The target is a STAS/SEC14 domain-containing protein from Nisaea.

Target sequence: MSIEVREHDAFVEFVGSGELSATEIMSVSAAFHSRTPKKLALWNLFDAQISYFKAEYFLQVAEKGAELARLRGEGARNAILVRNEDEGLLLHAYASTASAVSPVLHQVFLDRDDAVAWLRAGS

Starting minibinder sequence: QRVKPVKDKEGNVLYIFLIAIKPGKWKLKILRLKDGKDEVFAEVEGSLDEIIKWIKENKEELGAKSKVDVFIKPDPKENKFEVVTFDLDKN

Backbone model:
């Protein structure tokens, strides 16, 4: 289980593999954006899954992400790439919660090209 | 916004999703959190009335009582979920 950071010209990509915790995701995001804030981020969870991610944690995770929004700037976006609809369903609900309490827009995708296009549309 | 999940007979958390597909057609999907992982517990398509009837008929297996919290996506064109509480004792 790991999160690899890949920097692209227009966005940062966090590539997850294996079982991840919400704590690991929040830690990696906070560490990266505190040093090198980026407006646009892709969370590539195609080969990963978030263990024990209960809906009761949504607000806490979203509030932590919202603190980072000040560093990332206006128009920040998180695209979340998953393998299939079933693995992404709870993340869709999270994305709706996070977008309602944070200036960072969140959206879940099944196709990498669609995710990247969405990120660029906000630039 | 908080959702109070229901639990199956073994105590596993269940999350109920109600997704509008098109006018008159909805999808019910129920995820079970078992051993830290999400799995599909049930999937039903139909009208909203048919899906509510299914939920009422399966209350015991869902650990549901008079009320149940649901993640609802009411607009097929918007990627937007909200939490709604259904009263299962209403007609």
């Amino acid at each position: 289980m790991s999160i690899e950071v890949r920097e692209h010209d227009a966005f940062v990509e966090f590539v997850g593999s294996g079982e991840l915790s919400a704590t690991e995701i929040m830690s990696v995001s906070a560490a990266f954006h505190s040093r090198t804030p980026k407006k646009l981020a892709l969370w590539n969870l195609f080969d990963a899954q978030i263990s024990y991610f209960k809906a009761e944690y949504f607000l806490q995770v979203a509030e932590k992400g919202a603190e980072l929004a000040r560093l990332r700037g206006e128009g920040a976006r998180n695209a979340i790439l998953v393998r299939n609809e079933d693995e992404g369903l709870l993340l869709h609900a999270y994305a709706s919660t996070a977008s309602a309490v944070s200036p960072v827009l969140h959206q879940v995708f099944l196709d990498r090209d669609d995710a990247v296009a969405w990120l660029r549309a906000g630039s | 916004q908080r959702v109070k999940p229901v639990k199956d007979k073994e105590g596993n958390v269940l999350y109920i999703f109600l997704i509008a597909i098109k006018p008159g057609k909805w999808k019910l999907k129920i995820l079970r959190l078992k051993d830290g992982k999400d799995e599909v517990f049930a999937e039903v398509e139909g009208s909203l009335d048919e899906i509510i009837k299914w939920i009422k008929e399966n209350k015991e297996e869902l650990g549901a009582k008079s009320k149940v919290d649901v993640f609802i996506k009411p607009d097929p064109k918007e990627n937007k979920f909200e939490v709604v509480t259904f009263d299962l004792d209403k007609n």

All structures and effects here come from comparing computed models of the interface, not from measurements.

Trial 1 makes two binder edits, Phe17Met and Phe81Gln, and the predicted effect is strongly negative. In the parent sequence both rings rest on target Leu89, and Phe81 also meets target His92. The variant has no reliable placement, which suggests that one or both rings help anchor the binder.

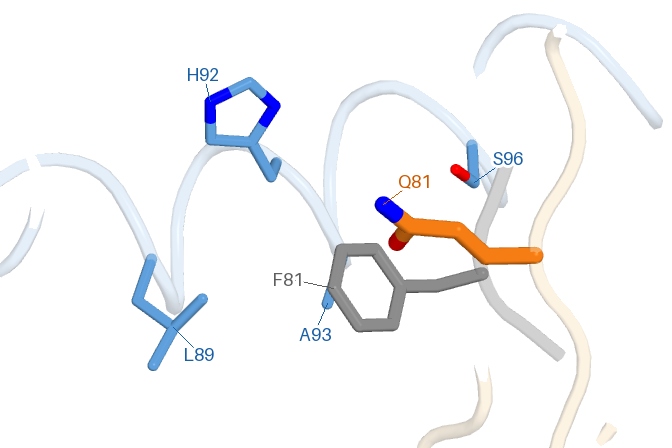
Phe81Gln on the parent's pose near target Leu89, His92, Ala93 and Ser96, with the old side chain gray, the new one orange and target residues blue. In every panel, a dashed line is a polar contact in that particular model; the text counts only contacts that most of the models share.

Trial 2, Phe81Trp, leaves the ranking essentially unchanged and is not kept. Tryptophan still covers target Leu89 and His92, and hydrogen bonds to that histidine while binder Asn79 stops doing so. The site seems to accept a larger aromatic without rewarding it.

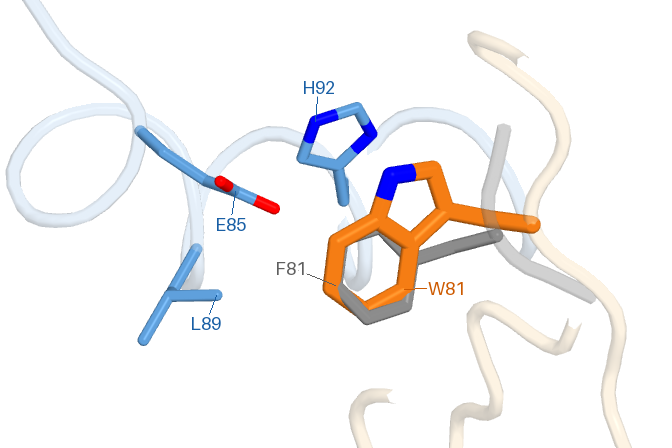
Phe81Trp beside target Glu85, Leu89 and His92.

Trial 3 pairs Phe71Ile with Phe81Ile and ranks far lower. The parent's rings lie against target Ala93, Leu89 and His92, whereas the variant cannot be placed with confidence. Branched isoleucine may fit this helix face poorly, though neither edit is tested alone.

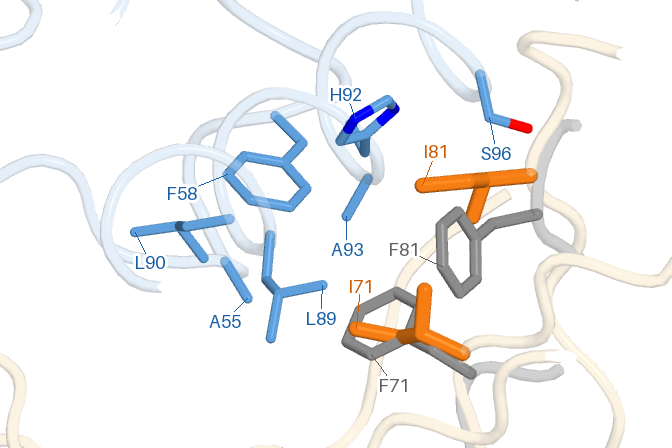
Phe71Ile and Phe81Ile with target residues including Leu89, His92 and Ala93.

In trial 4, Arg2Ile, predicted affinity is higher. The arginine, in a binder loop, has no stable partner, while isoleucine settles against target Ala100 and Val101. Covering these small nonpolar side chains is the likely gain. This variant becomes the parent sequence.

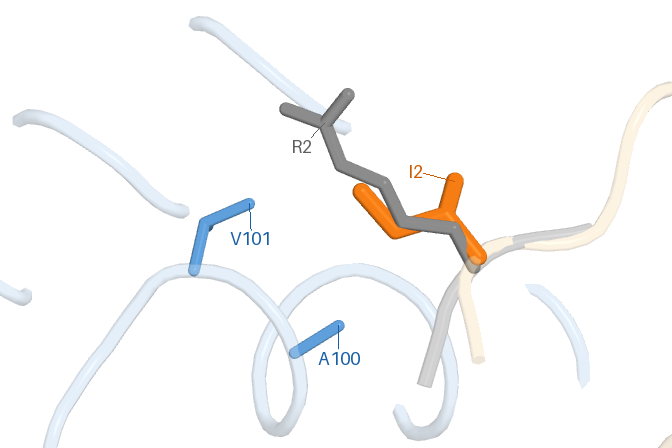
Arg2Ile beside target Ala100 and Val101.

Trial 5 combines Phe71Leu and Asn79Tyr, and the modelled interface improves. Leucine keeps target Ala93 but gives up Ser96. Tyrosine trades asparagine's hydrogen bond to target His92 for one to the Glu85 backbone, and lies against Glu85, His92 and Leu110. Elsewhere, binder Gln1, Val3 and Phe17 gain contacts. This comparison cannot divide the credit, and both edits are carried forward.

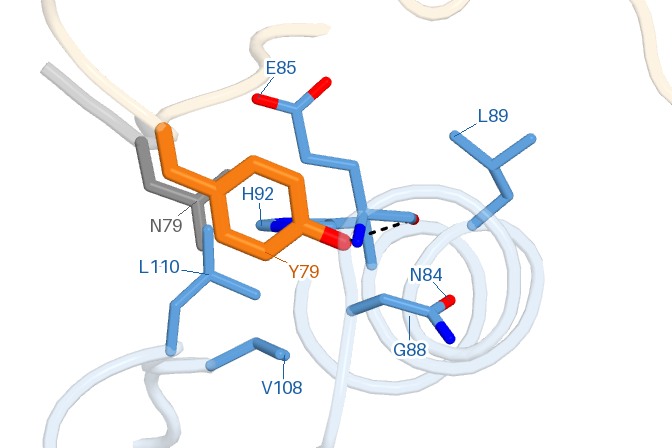
Asn79Tyr among target residues including Glu85, His92 and Leu110.

Trial 6 is the reversion Tyr79Asn, and the modelled interaction gets weaker. Asparagine hydrogen bonds to target His92 and the Val108 backbone, and binder Lys73 gains a salt bridge to target Glu85. These polar contacts apparently do not replace tyrosine's combination of ring packing and hydrogen bonding, so Tyr79 stays.

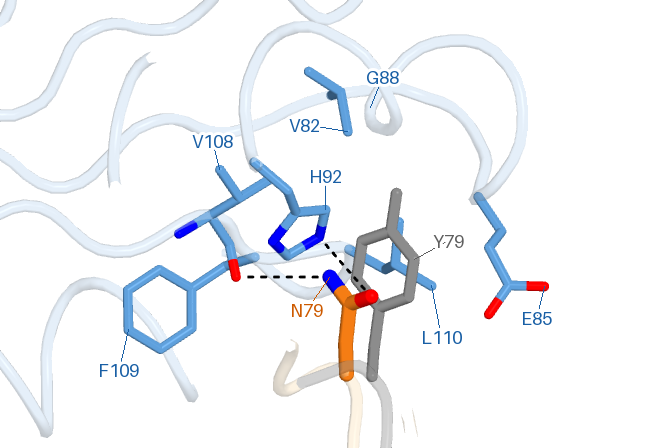
Tyr79Asn near target Glu85, His92, Val108 and Leu110.

With Phe81Ser in trial 7, predicted affinity is much lower. Serine still touches target His92 and adds a hydrogen bond to it, but no longer reaches Leu89. A small polar side chain probably leaves that leucine poorly covered.

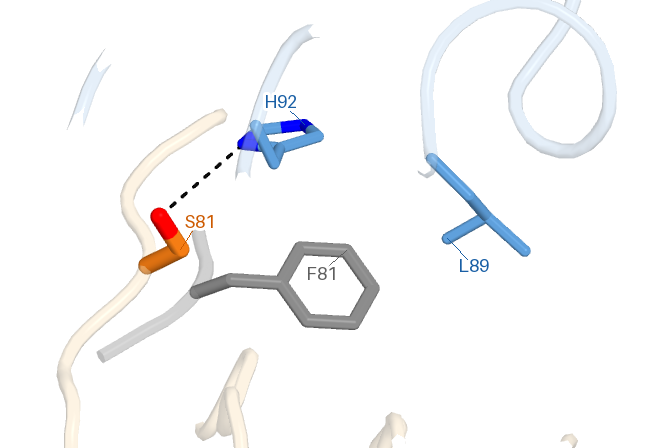
Phe81Ser beside target Leu89 and His92.

Trial 8, the reversion Leu71Phe, ranks lower. The ring touches target Ser96 as well as Ala93, but binder Val3 loses target Ala93 and binder Phe17 loses target Leu90. In this background the smaller leucine may let neighbouring side chains sit better, and it is retained.

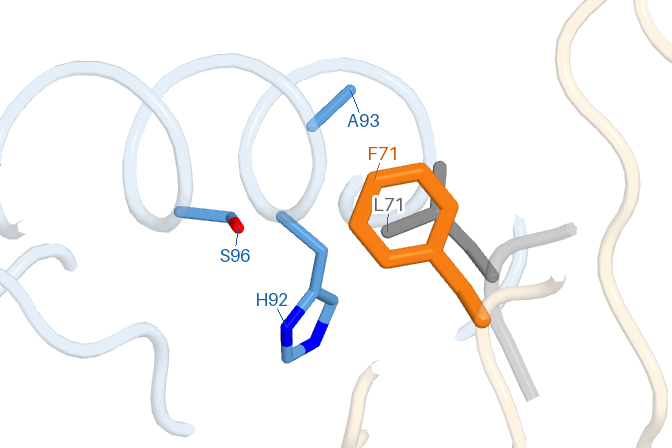
Leu71Phe beside target His92, Ala93 and Ser96.

Trial 9 makes Tyr15Lys together with Leu71Phe, and the modelled interface deteriorates sharply. The parent's Tyr15 spans target Phe58, Leu90 and Ala93; the variant has no dependable pose. The drop exceeds that of Leu71Phe alone, suggesting that charged lysine is a poor substitute for a ring on this hydrophobic patch.

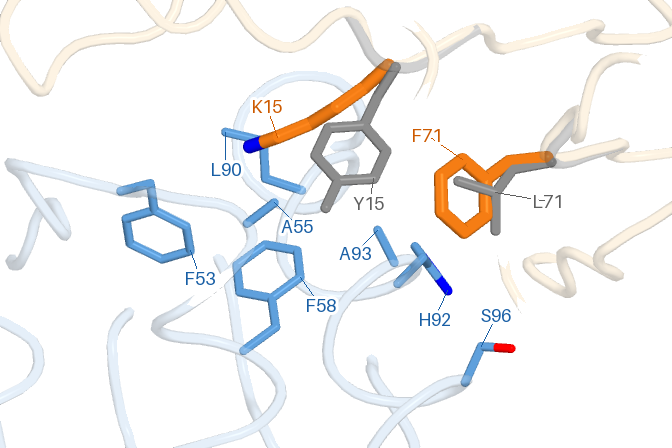
Tyr15Lys and Leu71Phe on the parent's pose, near target Phe58, Leu90 and Ala93.

Trial 10, Tyr79His with Phe81Ser, has a large negative predicted effect. Histidine touches target Phe109 in place of tyrosine's partners Glu85, His92 and Leu110, and serine again misses target Leu89. Since Phe81Ser is already very costly alone, the histidine's share is unclear.

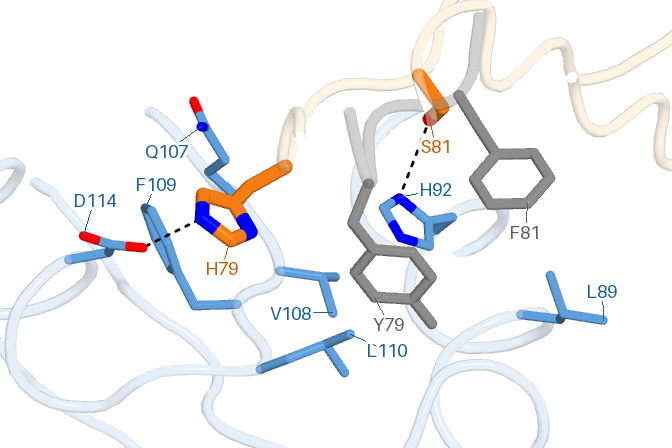
Tyr79His and Phe81Ser near target Leu89, His92, Phe109 and Leu110.

In trial 11, Leu31Val, predicted affinity is about the same. The shorter side chain keeps target Leu90 and lets go of Leu89, perhaps tolerably because binder Phe17 and Phe81 also cover it. The parent sequence keeps Leu31.

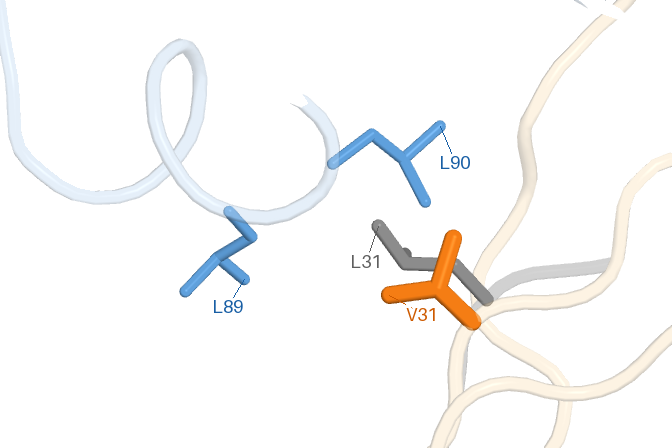
Leu31Val beside target Leu89 and Leu90.

Trial 12 makes Tyr79Phe, and the modelled interaction gets much weaker. Phenylalanine touches a broader stretch of the target, adding Gly88, Val108 and Phe109, but lacks the hydroxyl that bonds to the Glu85 backbone. Hydrogen bonding seems to matter more here than extra packing, which would also explain why asparagine costs less.

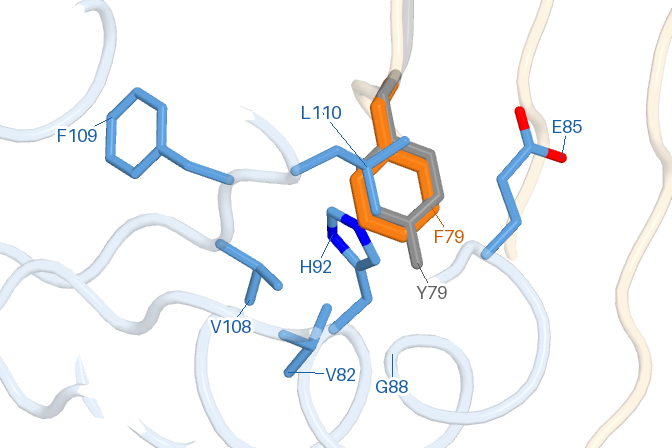
Tyr79Phe among target Glu85, Gly88, His92, Val108, Phe109 and Leu110.

Trial 13 joins Val3Ile and Asp38Val, and the predicted effect is negative. The parent's Val3 and Asp38 sit against target Ala93 and Leu90 respectively, which their replacements only graze. Backbone hydrogen bonds from binder Gln1 and Gly36 to target Ser96 and Tyr52 also disappear. Either edit could be loosening the fit.

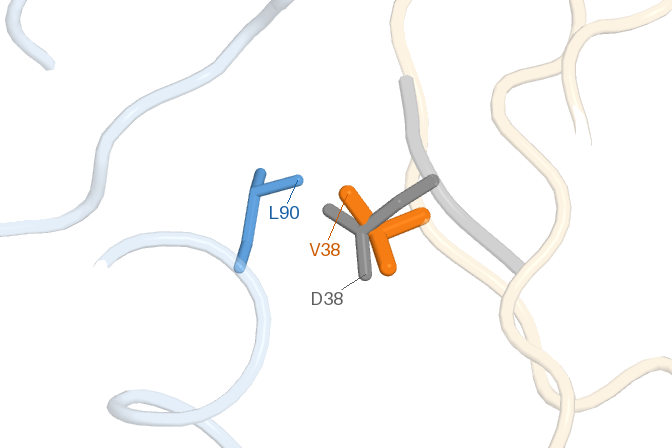
Asp38Val beside target Leu90.

Trial 14, Phe81Thr, ranks much lower. Like serine, threonine holds on to target His92 but falls short of Leu89. Together with the tolerated tryptophan, this points to a need for a side chain large enough to span both, probably an aromatic one.

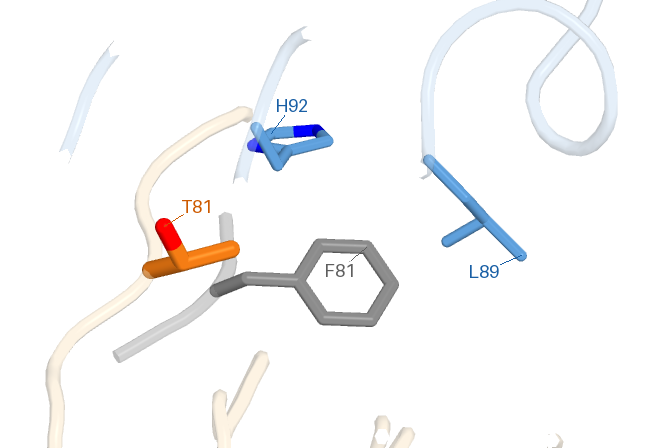
Phe81Thr beside target Leu89 and His92.

Phe17Leu and Ile19Val make up trial 15, where predicted affinity is far lower. In the parent sequence, Phe17 covers target Leu89 and Leu90, while Ile19 only brushes Leu89. The variant finds no convincing pose. Losing the ring is the more plausible cause, but the two edits are not separated.

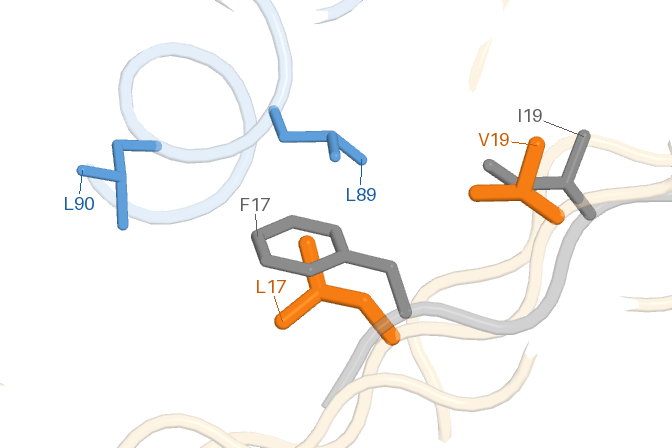
Phe17Leu and Ile19Val beside target Leu89 and Leu90.

In trial 16, Gln1Leu with Leu33Tyr, the modelled interface deteriorates greatly. The parent's Gln1 has a backbone hydrogen bond to target Ser96, and its Leu33 nestles against target Phe53, Lys54 and Leu90. Tyrosine might crowd that site, but the variant's placement is too uncertain for contacts to explain the result.

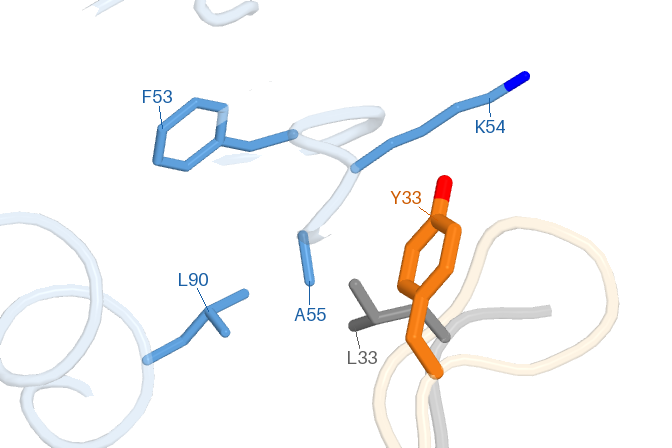
Leu33Tyr near target Phe53, Lys54, Ala55 and Leu90.

Trial 17 combines Asp38Ile and Leu71Phe, and the modelled interaction gets stronger. The binder shifts, with position 38 leaving target Leu90 for Ile50, Ser51 and Glu87, while position 71 stays on target Ala93. Binder Tyr15 gives up target Phe58 and hydrogen bonds to the target's Ala55 backbone, and binder Gln1 and Val3 lose contacts. Because Leu71Phe alone ranks lower on the same parent, the gain points to Asp38Ile, which plausibly adds nonpolar packing and removes a negative charge near target Asp86 and Glu87. Both edits enter the parent sequence.

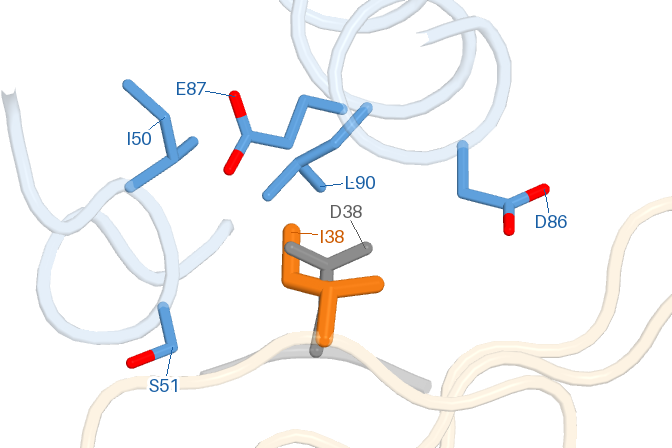
Asp38Ile near target Ile50, Ser51, Asp86, Glu87 and Leu90.

For trial 18, Gly36Met with Ile38Gln, the predicted effect is strongly negative. Methionine lies against target Tyr52, replacing glycine's backbone hydrogen bond to Ser51, and glutamine leaves isoleucine's site for target Leu90. The pose moves again, and binder Tyr15 loses its bond to target Ala55. Loss of glycine's flexibility, isoleucine's packing or both may be responsible.

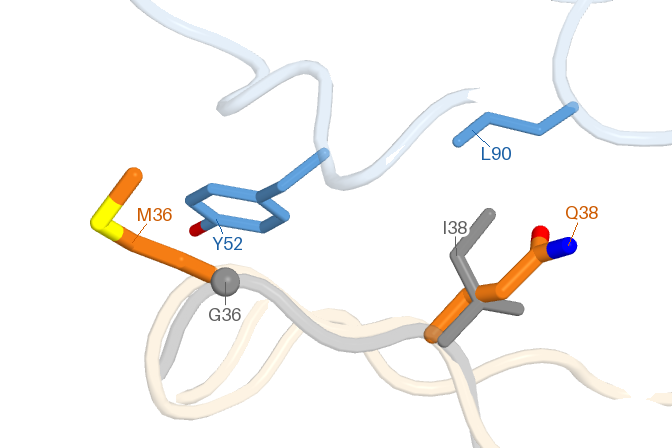
Gly36Met and Ile38Gln beside target Tyr52 and Leu90.

Trial 19 pairs Leu31Val with Leu62Asp and ranks far lower. The parent's Leu31 touches target Asp86 and Leu89, while its Leu62 has no consistent target contact. No trustworthy pose emerges for the variant. Aspartate may destabilize the binder helix that carries it, although the earlier tolerance of Leu31Val need not hold in this shifted arrangement.

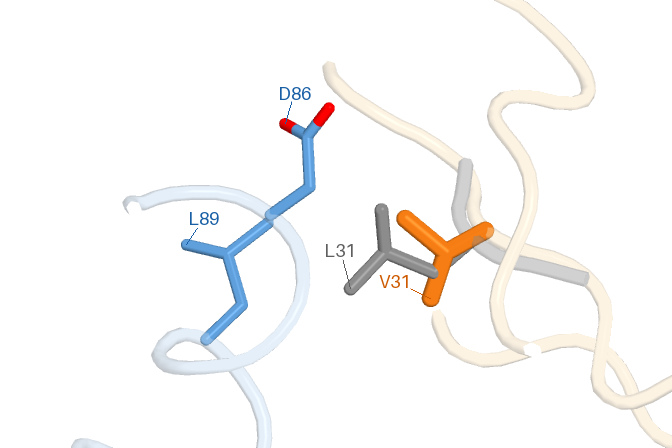
Leu31Val beside target Asp86 and Leu89.

The best design is that of trial 17. It differs from the start by Arg2Ile, Asp38Ile and Asn79Tyr, ranks far higher, and has a confidently predicted interface.

Final sequence: QIVKPVKDKEGNVLYIFLIAIKPGKWKLKILRLKDGKIEVFAEVEGSLDEIIKWIKENKEELGAKSKVDVFIKPDPKEYKFEVVTFDLDKN

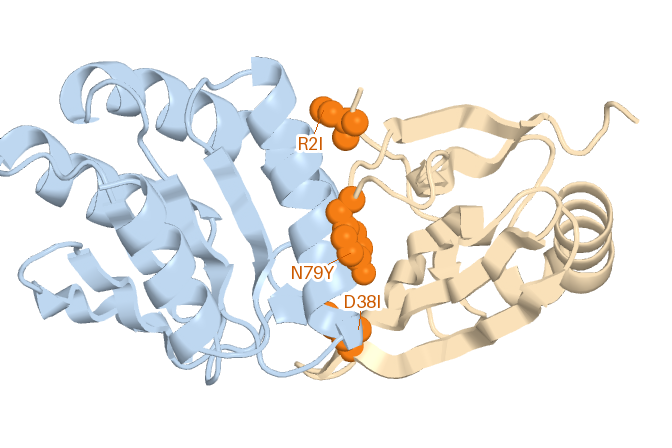
The final complex, with the target pale blue, the binder pale orange and side chains that differ from the start as orange spheres.

The predictions favor a binder that covers the target's helical Leu89, Leu90, His92 and Ala93 with aromatic and other nonpolar side chains. The clearest case is binder position 81, where phenylalanine or tryptophan spans target Leu89 and His92. Paired edits also support rings at binder Tyr15 and Phe17. Position 79 favors tyrosine, although its hydrogen bond to target Glu85 is absent from the final pose. Position 2 likewise favors isoleucine over arginine, on the evidence of an earlier pose.

At binder position 38, the models favor isoleucine against target Ile50, Ser51 and Glu87, next to backbone hydrogen bonds from binder Gly36 and Lys37 to target Ser51. Binder Lys29 forms a salt bridge with target Asp86, though no edit tests it. Position 71 can hold leucine or phenylalanine, with leucine ahead in the direct comparison, and position 31 tolerates valine before the pose shifts. The predictions argue against small polar residues at 81 and removal of the hydroxyl at 79, and, less certainly, against charge at 15 or 62 and loss of the ring at 17.